# Interface mutations in a minibinder against a Bacillus sulfurtransferase

The target is a sulfurtransferase from Bacillus.

Target sequence: MLGILVKRYIPVLNVAYISLEQVRKMESVVVDVRNYTESHSDNTSRIICIPYAYLKRYYHEIPNKPLHLIVHNKVDRNLSVRFLRKKGFHIQSYSLYLDGKKAQKEFK

Starting minibinder: NILNMSKEELEEKLEYAANHPESNEYEDYAYARAFGIKVGEIEDVKEDIEEIEEQLKFMPEEKARPYREMLEEFKKEIEKILSQ

The predicted pose of the binder on its target:
Amino acid sequence: MLGILVKRYIPVLNVAYISLEQVRKMESVVVDVRNYTESHSDNTSRIICIPYAYLKRYYHEIPNKPLHLIVHNKVDRNLSVRFLRKKGFHIQSYSLYLDGKKAQKEFK
Amino acid sequence: NILNMSKEELEEKLEYAANHPESNEYEDYAYARAFGIKVGEIEDVKEDIEEIEEQLKFMPEEKARPYREMLEEFKKEIEKILSQ
Repeated sequence: MLGILVKRYIPVLNVAYISLEQVRKMESVVVDVRNYTESHSDNTSRIICIPYAYLKRYYHEIPNKPLHLIVHNKVDRNLSVRFLRKKGFHIQSYSLYLDGKKAQKEFK
Repeated sequence: NILNMSKEELEEKLEYAANHPESNEYEDYAYARAFGIKVGEIEDVKEDIEEIEEQLKFMPEEKARPYREMLEEFKKEIEKILSQ
């Protein structure tokens, strides 16, 4: 049994905090890892929604391109980035949004 | 001295940082390492030091150097703890 308490708090490096408006100028794939009740992206959105708890199951659905993550807080950032990096993904940036639908509105 | 801070003080700093994207990542990193040592997660701290050192290779040395110096201090502290 490994304690992951430290990995919650130790910051990941080389992941820039940027807005979704800025990410539109990039070739990043946007992945929202917040809990499922906060994201309801569908066929008109460029946001892939896979809550953190489901990343182990569904990470292969993510295109192999630079990623931008949408997270609740820096703890979720740290956990998600570490998991995805272990699977070979490149994570360039993240946005921090508590409101489940706000990020989708801003990305249109 | 950050290593003299209580577990509770360190946790408070880390909970603040979790919701504040403007927090200083260097200081947050130092707090998190000290917290890990204080709660006895020594092997996890060692593993993370290795992970961070890999990421430092993708930074200009000017930006990476403060982290390298901090990591050497934590490695020494860990060695002292393990040799007791």

Nothing here is measured in a laboratory: every structure and every effect is a computed prediction.

## 1. A18D and P21L

The A18D/P21L mutant is predicted to bind far worse than the start, which remains the working design. Originally, binder A18 in helix 1 shares a backbone hydrogen bond with target K74, and P21 in the following loop rests against target Y17. The mutant cannot be placed reliably, so the cause is unclear, although larger side chains may crowd this close approach.

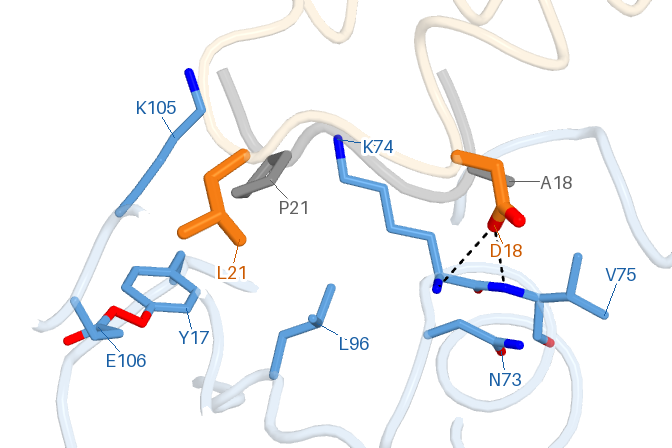
A18D and P21L near target Y17, K74 and L96, with old side chains in gray, new ones in orange and target residues in blue. Here and below, any dashes link polar atoms that lie close in one sampled model; a bond that most other predictions lack is treated as absent in the text.

## 2. F35S and E51P

Predicted affinity is much lower with F35S and E51P, and neither is kept. In the working design, F35 in helix 2 lies against target L5 and Y9, while E51 in helix 3 forms a salt bridge with target R82. The mutant's binding geometry is uncertain. Serine offers little nonpolar surface, and proline removes a charge and disrupts helices, so either could be responsible.

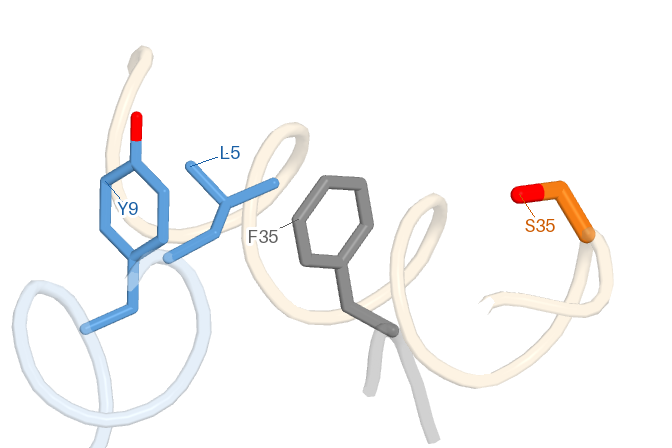
F35S beside target L5 and Y9, with the mutant superimposed on the earlier design's pose.

## 3. R33Q and E47K

R33Q and E47K are predicted to be tolerated, leaving the working design unchanged. Binder R33 in helix 2 leans on target I10, which glutamine only grazes. Binder E47 in helix 3 pairs with target K7, whereas lysine finds no lasting partner. Both original contacts therefore appear dispensable.

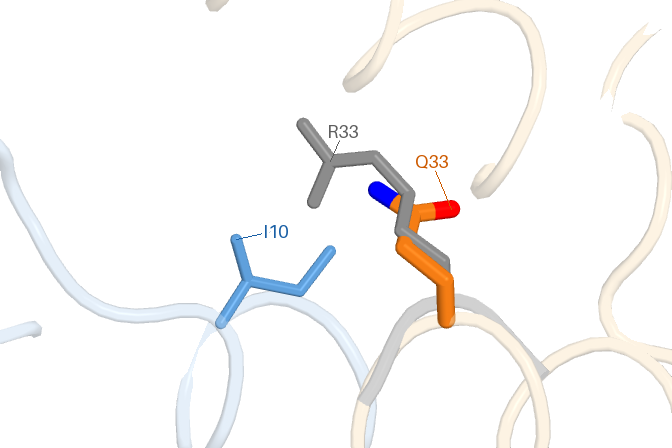
R33Q next to target I10.

## 4. L14W and H20Q

Combining L14W with H20Q gives a much poorer predicted binder, which is set aside. Binder L14 in helix 1 normally touches target Y9, and the backbone of binder loop residue H20 hydrogen-bonds to target K74. No dependable complex emerges for the mutant. Because glutamine could supply the same backbone bond, tryptophan's bulk is a plausible cause, though it is not tested alone.

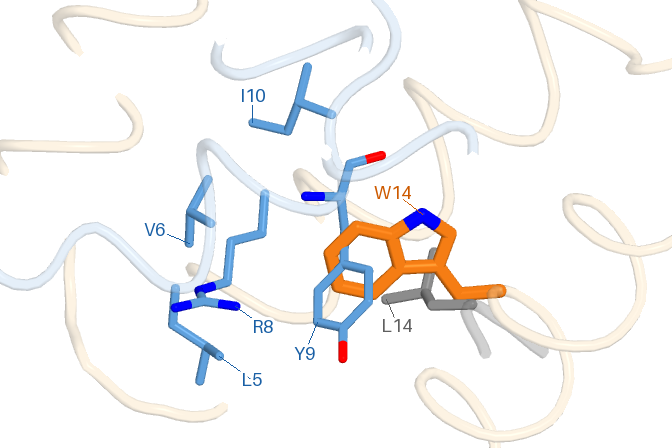
L14W near target L5 and Y9, overlaid on the earlier design's pose.

## 5. P21G and F35L

The P21G/F35L mutant is predicted to bind worse and is dropped. It alters the binder loop at target Y17 and the helix 2 contact with target L5 and Y9, and its own contacts cannot be assigned confidently. Glycine may loosen the loop, while leucine may cover less of the target than an aromatic ring does.

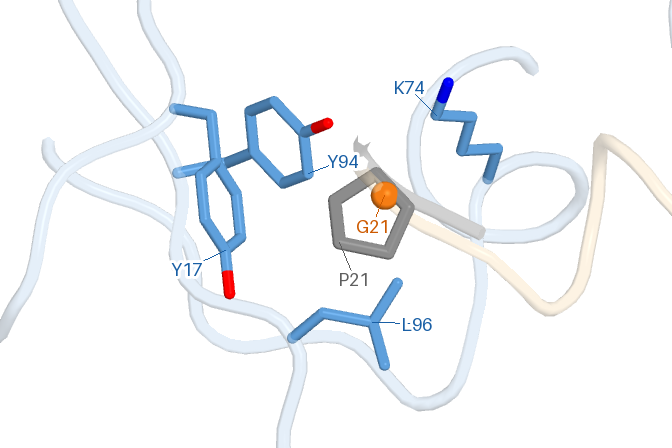
P21G near target Y17, K74 and L96, placed on the earlier design's pose.

## 6. P21G and D48L

Together, P21G and D48L are predicted to be severely damaging, so the working design stands. Binder D48 in helix 3 touches target I10 and forms a salt bridge with target R82. Leucine cannot make that bridge, and glycine lacks the ring that meets target Y17. Without a trustworthy arrangement of the complex, this mutant alone cannot distinguish the effects.

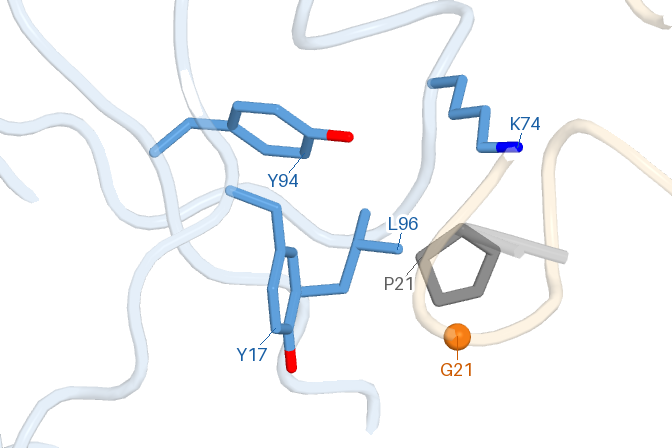
P21G with target Y17, K74, Y94 and L96.

## 7. D28N and D48L

Predicted affinity is higher with D28N and D48L, and this mutant becomes the working design. Binder L48 exchanges the salt bridge for packing against target V6, K7, I10 and R82. Leucine plausibly suits this patch because lysine and arginine have hydrocarbon stems that extend the nonpolar surface. Binder position 28, in helix 2, only skims target P11 and K74, and now Y9 as well. Elsewhere, binder D44 gains a hydrogen bond to the backbone of target G3, and the backbone of binder S23 gains one to target K74.

The contacts point toward D48L, though D28N may contribute. The comparison also suggests that P21G is the main liability in mutant 6.

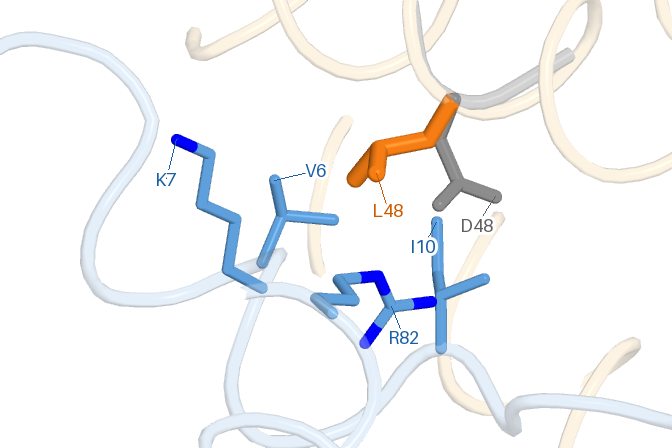
D48L among target V6, K7, I10 and R82.

## 8. L14I and P21G

With L14I and P21G, the minibinder is predicted to bind far worse than the new working design, and both are discarded. Binder L14 meets target Y9 beforehand, while binder P21 lies against target Y17 and L96 and bonds through its backbone to target K74. Like the earlier P21G mutants, this one has no reliable placement, consistent with an overly flexible loop. L14I may add to the loss.

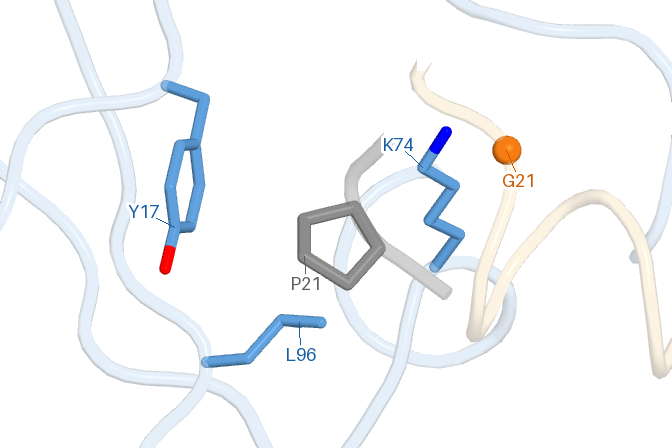
P21G beside target Y17, K74 and L96, superimposed on the earlier design's pose.

## 9. L14Y and L48I

L14Y with L48I yields a far poorer predicted binder and is not adopted. Binder Y14 still touches target Y9, and binder I48 still reaches target V6, K7, I10 and R82, so the contacts do not explain the loss. Shape may matter, since tyrosine is larger than leucine and isoleucine branches nearer the backbone.

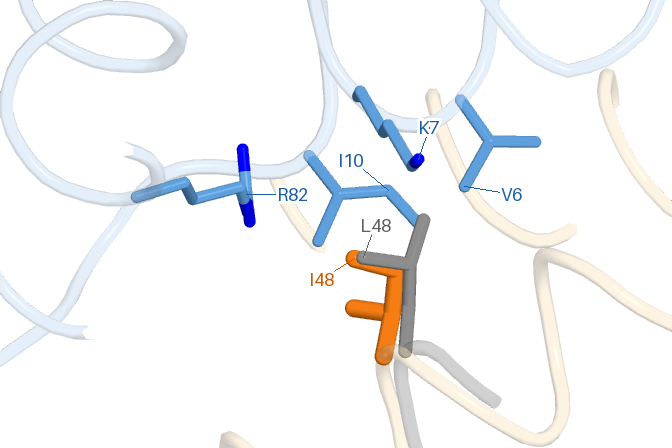
L48I among target V6, K7, I10 and R82.

## 10. A17G and P21E

Predicted affinity is essentially unchanged by A17G and P21E, which are not carried forward. Binder position 17 in helix 1 only brushes target K74 either way. Binder E21 loses target L96 but keeps the packing against target Y17 and the backbone bond to target K74. It also hydrogen-bonds to that tyrosine, perhaps offsetting this loss and the release of target G3 by binder D44. Proline thus appears replaceable by a side chain that still engages the tyrosine.

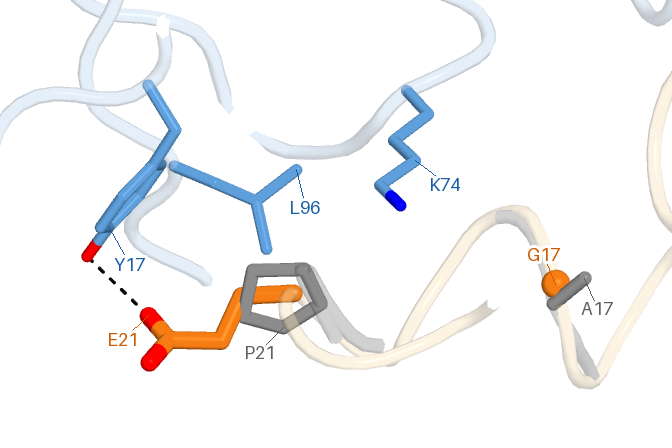
A17G and P21E near target Y17, K74 and L96.

## 11. E51F and I52V

The helix 3 mutations E51F and I52V are predicted to be damaging and are left behind. Binder F51 lies against target I10 and R82 but cannot retain the salt bridge to the arginine. The shorter binder V52 loses isoleucine's hold on target I10 and L13. New contacts, including binder M59 with target L13 and N14, apparently fail to compensate.

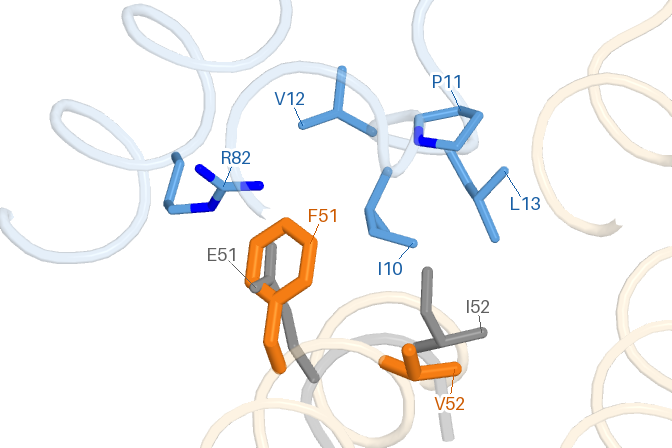
E51F and I52V facing target I10, L13 and R82.

## 12. L14I and E41H

Predicted affinity is lower for L14I with E41H, so the working design is retained. Binder I14 stays against target Y9. Binder loop residue E41 ordinarily touches target G3, L5 and V6 and hydrogen-bonds to the valine's backbone. Histidine instead bonds to the backbone of target L2 and G3. Binder F35 also loses target Y9, and binder D44 switches from target G3 to K7. Either mutation could underlie this rearrangement.

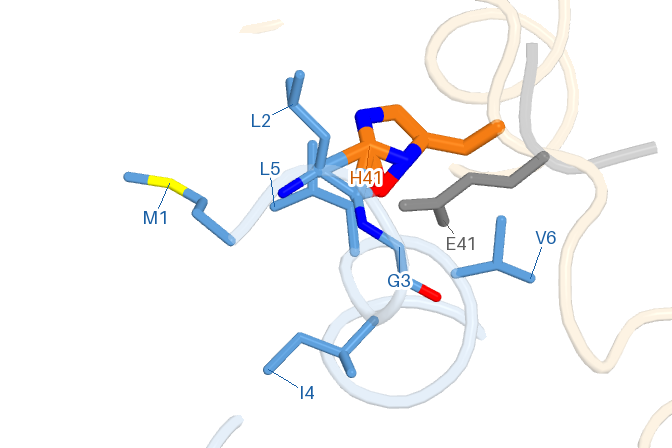
E41H alongside target L2, G3, L5 and V6.

## 13. E11N and E15I

The helix 1 mutant E11N/E15I is a poorer predicted binder and is not kept. Binder position 11 makes only glancing contact with target Y9 in both designs. Binder E15, however, forms a salt bridge with target R8 and both packs against and hydrogen-bonds to target Y9. Isoleucine sustains none of this, making E15I the likelier cause. Binder F35 again loses target Y9.

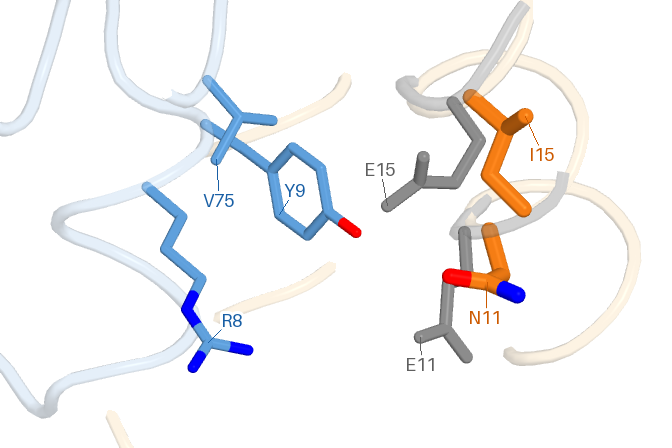
E11N and E15I near target R8 and Y9.

## 14. L14I and F35I

L14I and F35I are jointly predicted to be damaging, and the working design stays. Binder I14 preserves contact with target Y9, but binder I35 no longer reaches it steadily. Binder E41 also loses its bond to the backbone of target V6, and binder D44 moves to target K7. The missing aromatic ring is a reasonable explanation, but every mutant containing L14I fares worse, so both mutations remain suspect.

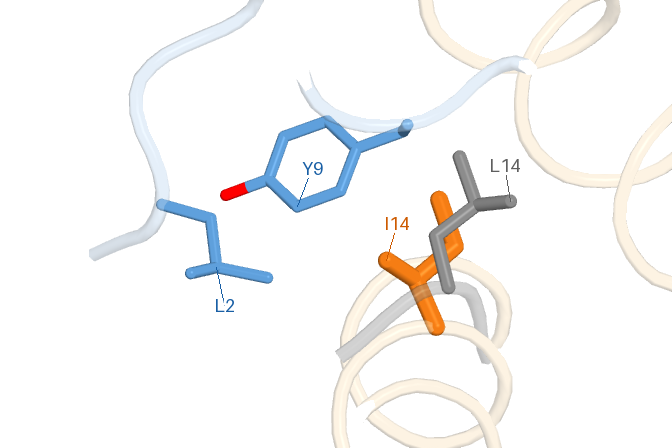
L14I beside target L2 and Y9.

## 15. Q55N and I81V

The Q55N/I81V mutant is predicted to bind about as well as the working design and does not replace it. In helix 3, binder N55 keeps glutamine's packing against target L13 and its backbone bond to target N14. It loses hydrogen bonds to target R85 and the target L13 backbone, which suggests that these add little. Binder position 81 in helix 4 has no persistent target contact in either form.

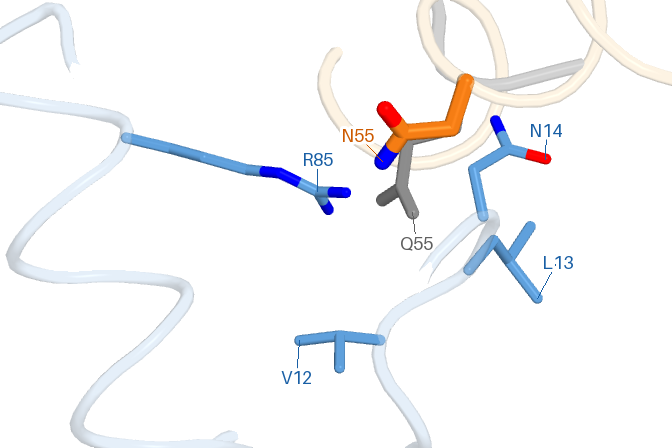
Q55N near target L13, N14 and R85.

## 16. Y29M and D44E

Y29M and D44E are predicted to be advantageous, and both enter the working design. In helix 2, binder Y29 lies against target I10 and P11, whereas methionine meets target P11 and L13. In helix 3, binder D44 bonds to the backbone of target G3, whereas the longer glutamate rests against target I4. Both flexible side chains may fit these nonpolar surfaces better, but their contributions cannot be separated.

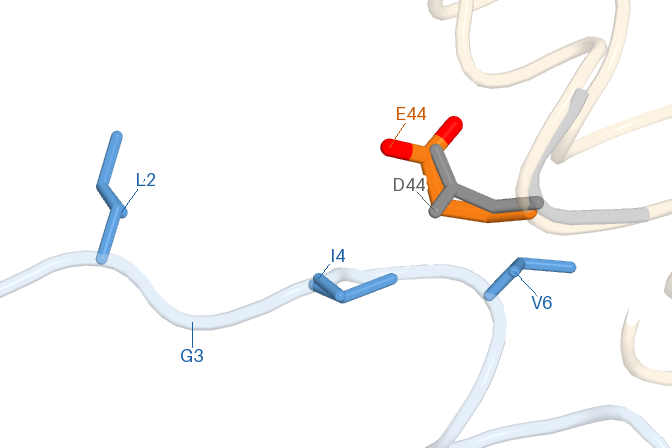
D44E near target G3 and I4.

## The best design and what the predictions favor

The best design overall is mutant 16, which carries D28N, Y29M, D44E and D48L. It is predicted to bind far better than the start, with a confidently modelled interface.

Final sequence: NILNMSKEELEEKLEYAANHPESNEYENMAYARAFGIKVGEIEEVKELIEEIEEQLKFMPEEKARPYREMLEEFKKEIEKILSQ

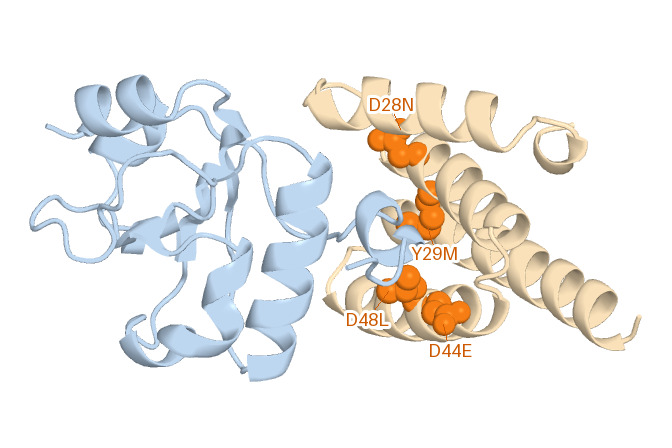
The whole final complex, with the target in pale blue, the binder in pale orange and side chains that differ from the start as orange spheres.

Because all mutations come in pairs, preferences at single positions are inferences. The predictions favor nonpolar coverage of the target from I4 to L13. On the binder, this means leucine at 14 and phenylalanine at 35 against target Y9, with leucine at 48 and isoleucine at 52 around target I10. Methionine at 29, combined with glutamate at 44, is also favored.

Around this core, the predictions favor binder glutamates at 15 for target Y9, at 41 for the target backbone near V6, and at 51 for target R82. The binder loop beside target K74 does best with a residue at 21 that engages target Y17, either proline or glutamate. Binder positions 17, 33, 47, 55 and 81 appear to accept the substitutions tried.

The predictions disfavor binders with glycine at 21, isoleucine or bulky aromatics at 14, smaller residues at 35 or 52, or replacements for the glutamates at 15, 41 and 51. The pairs A18D/P21L and L14Y/L48I are also strongly disfavored, suggesting that this target needs side chains of a particular shape as well as suitable polarity.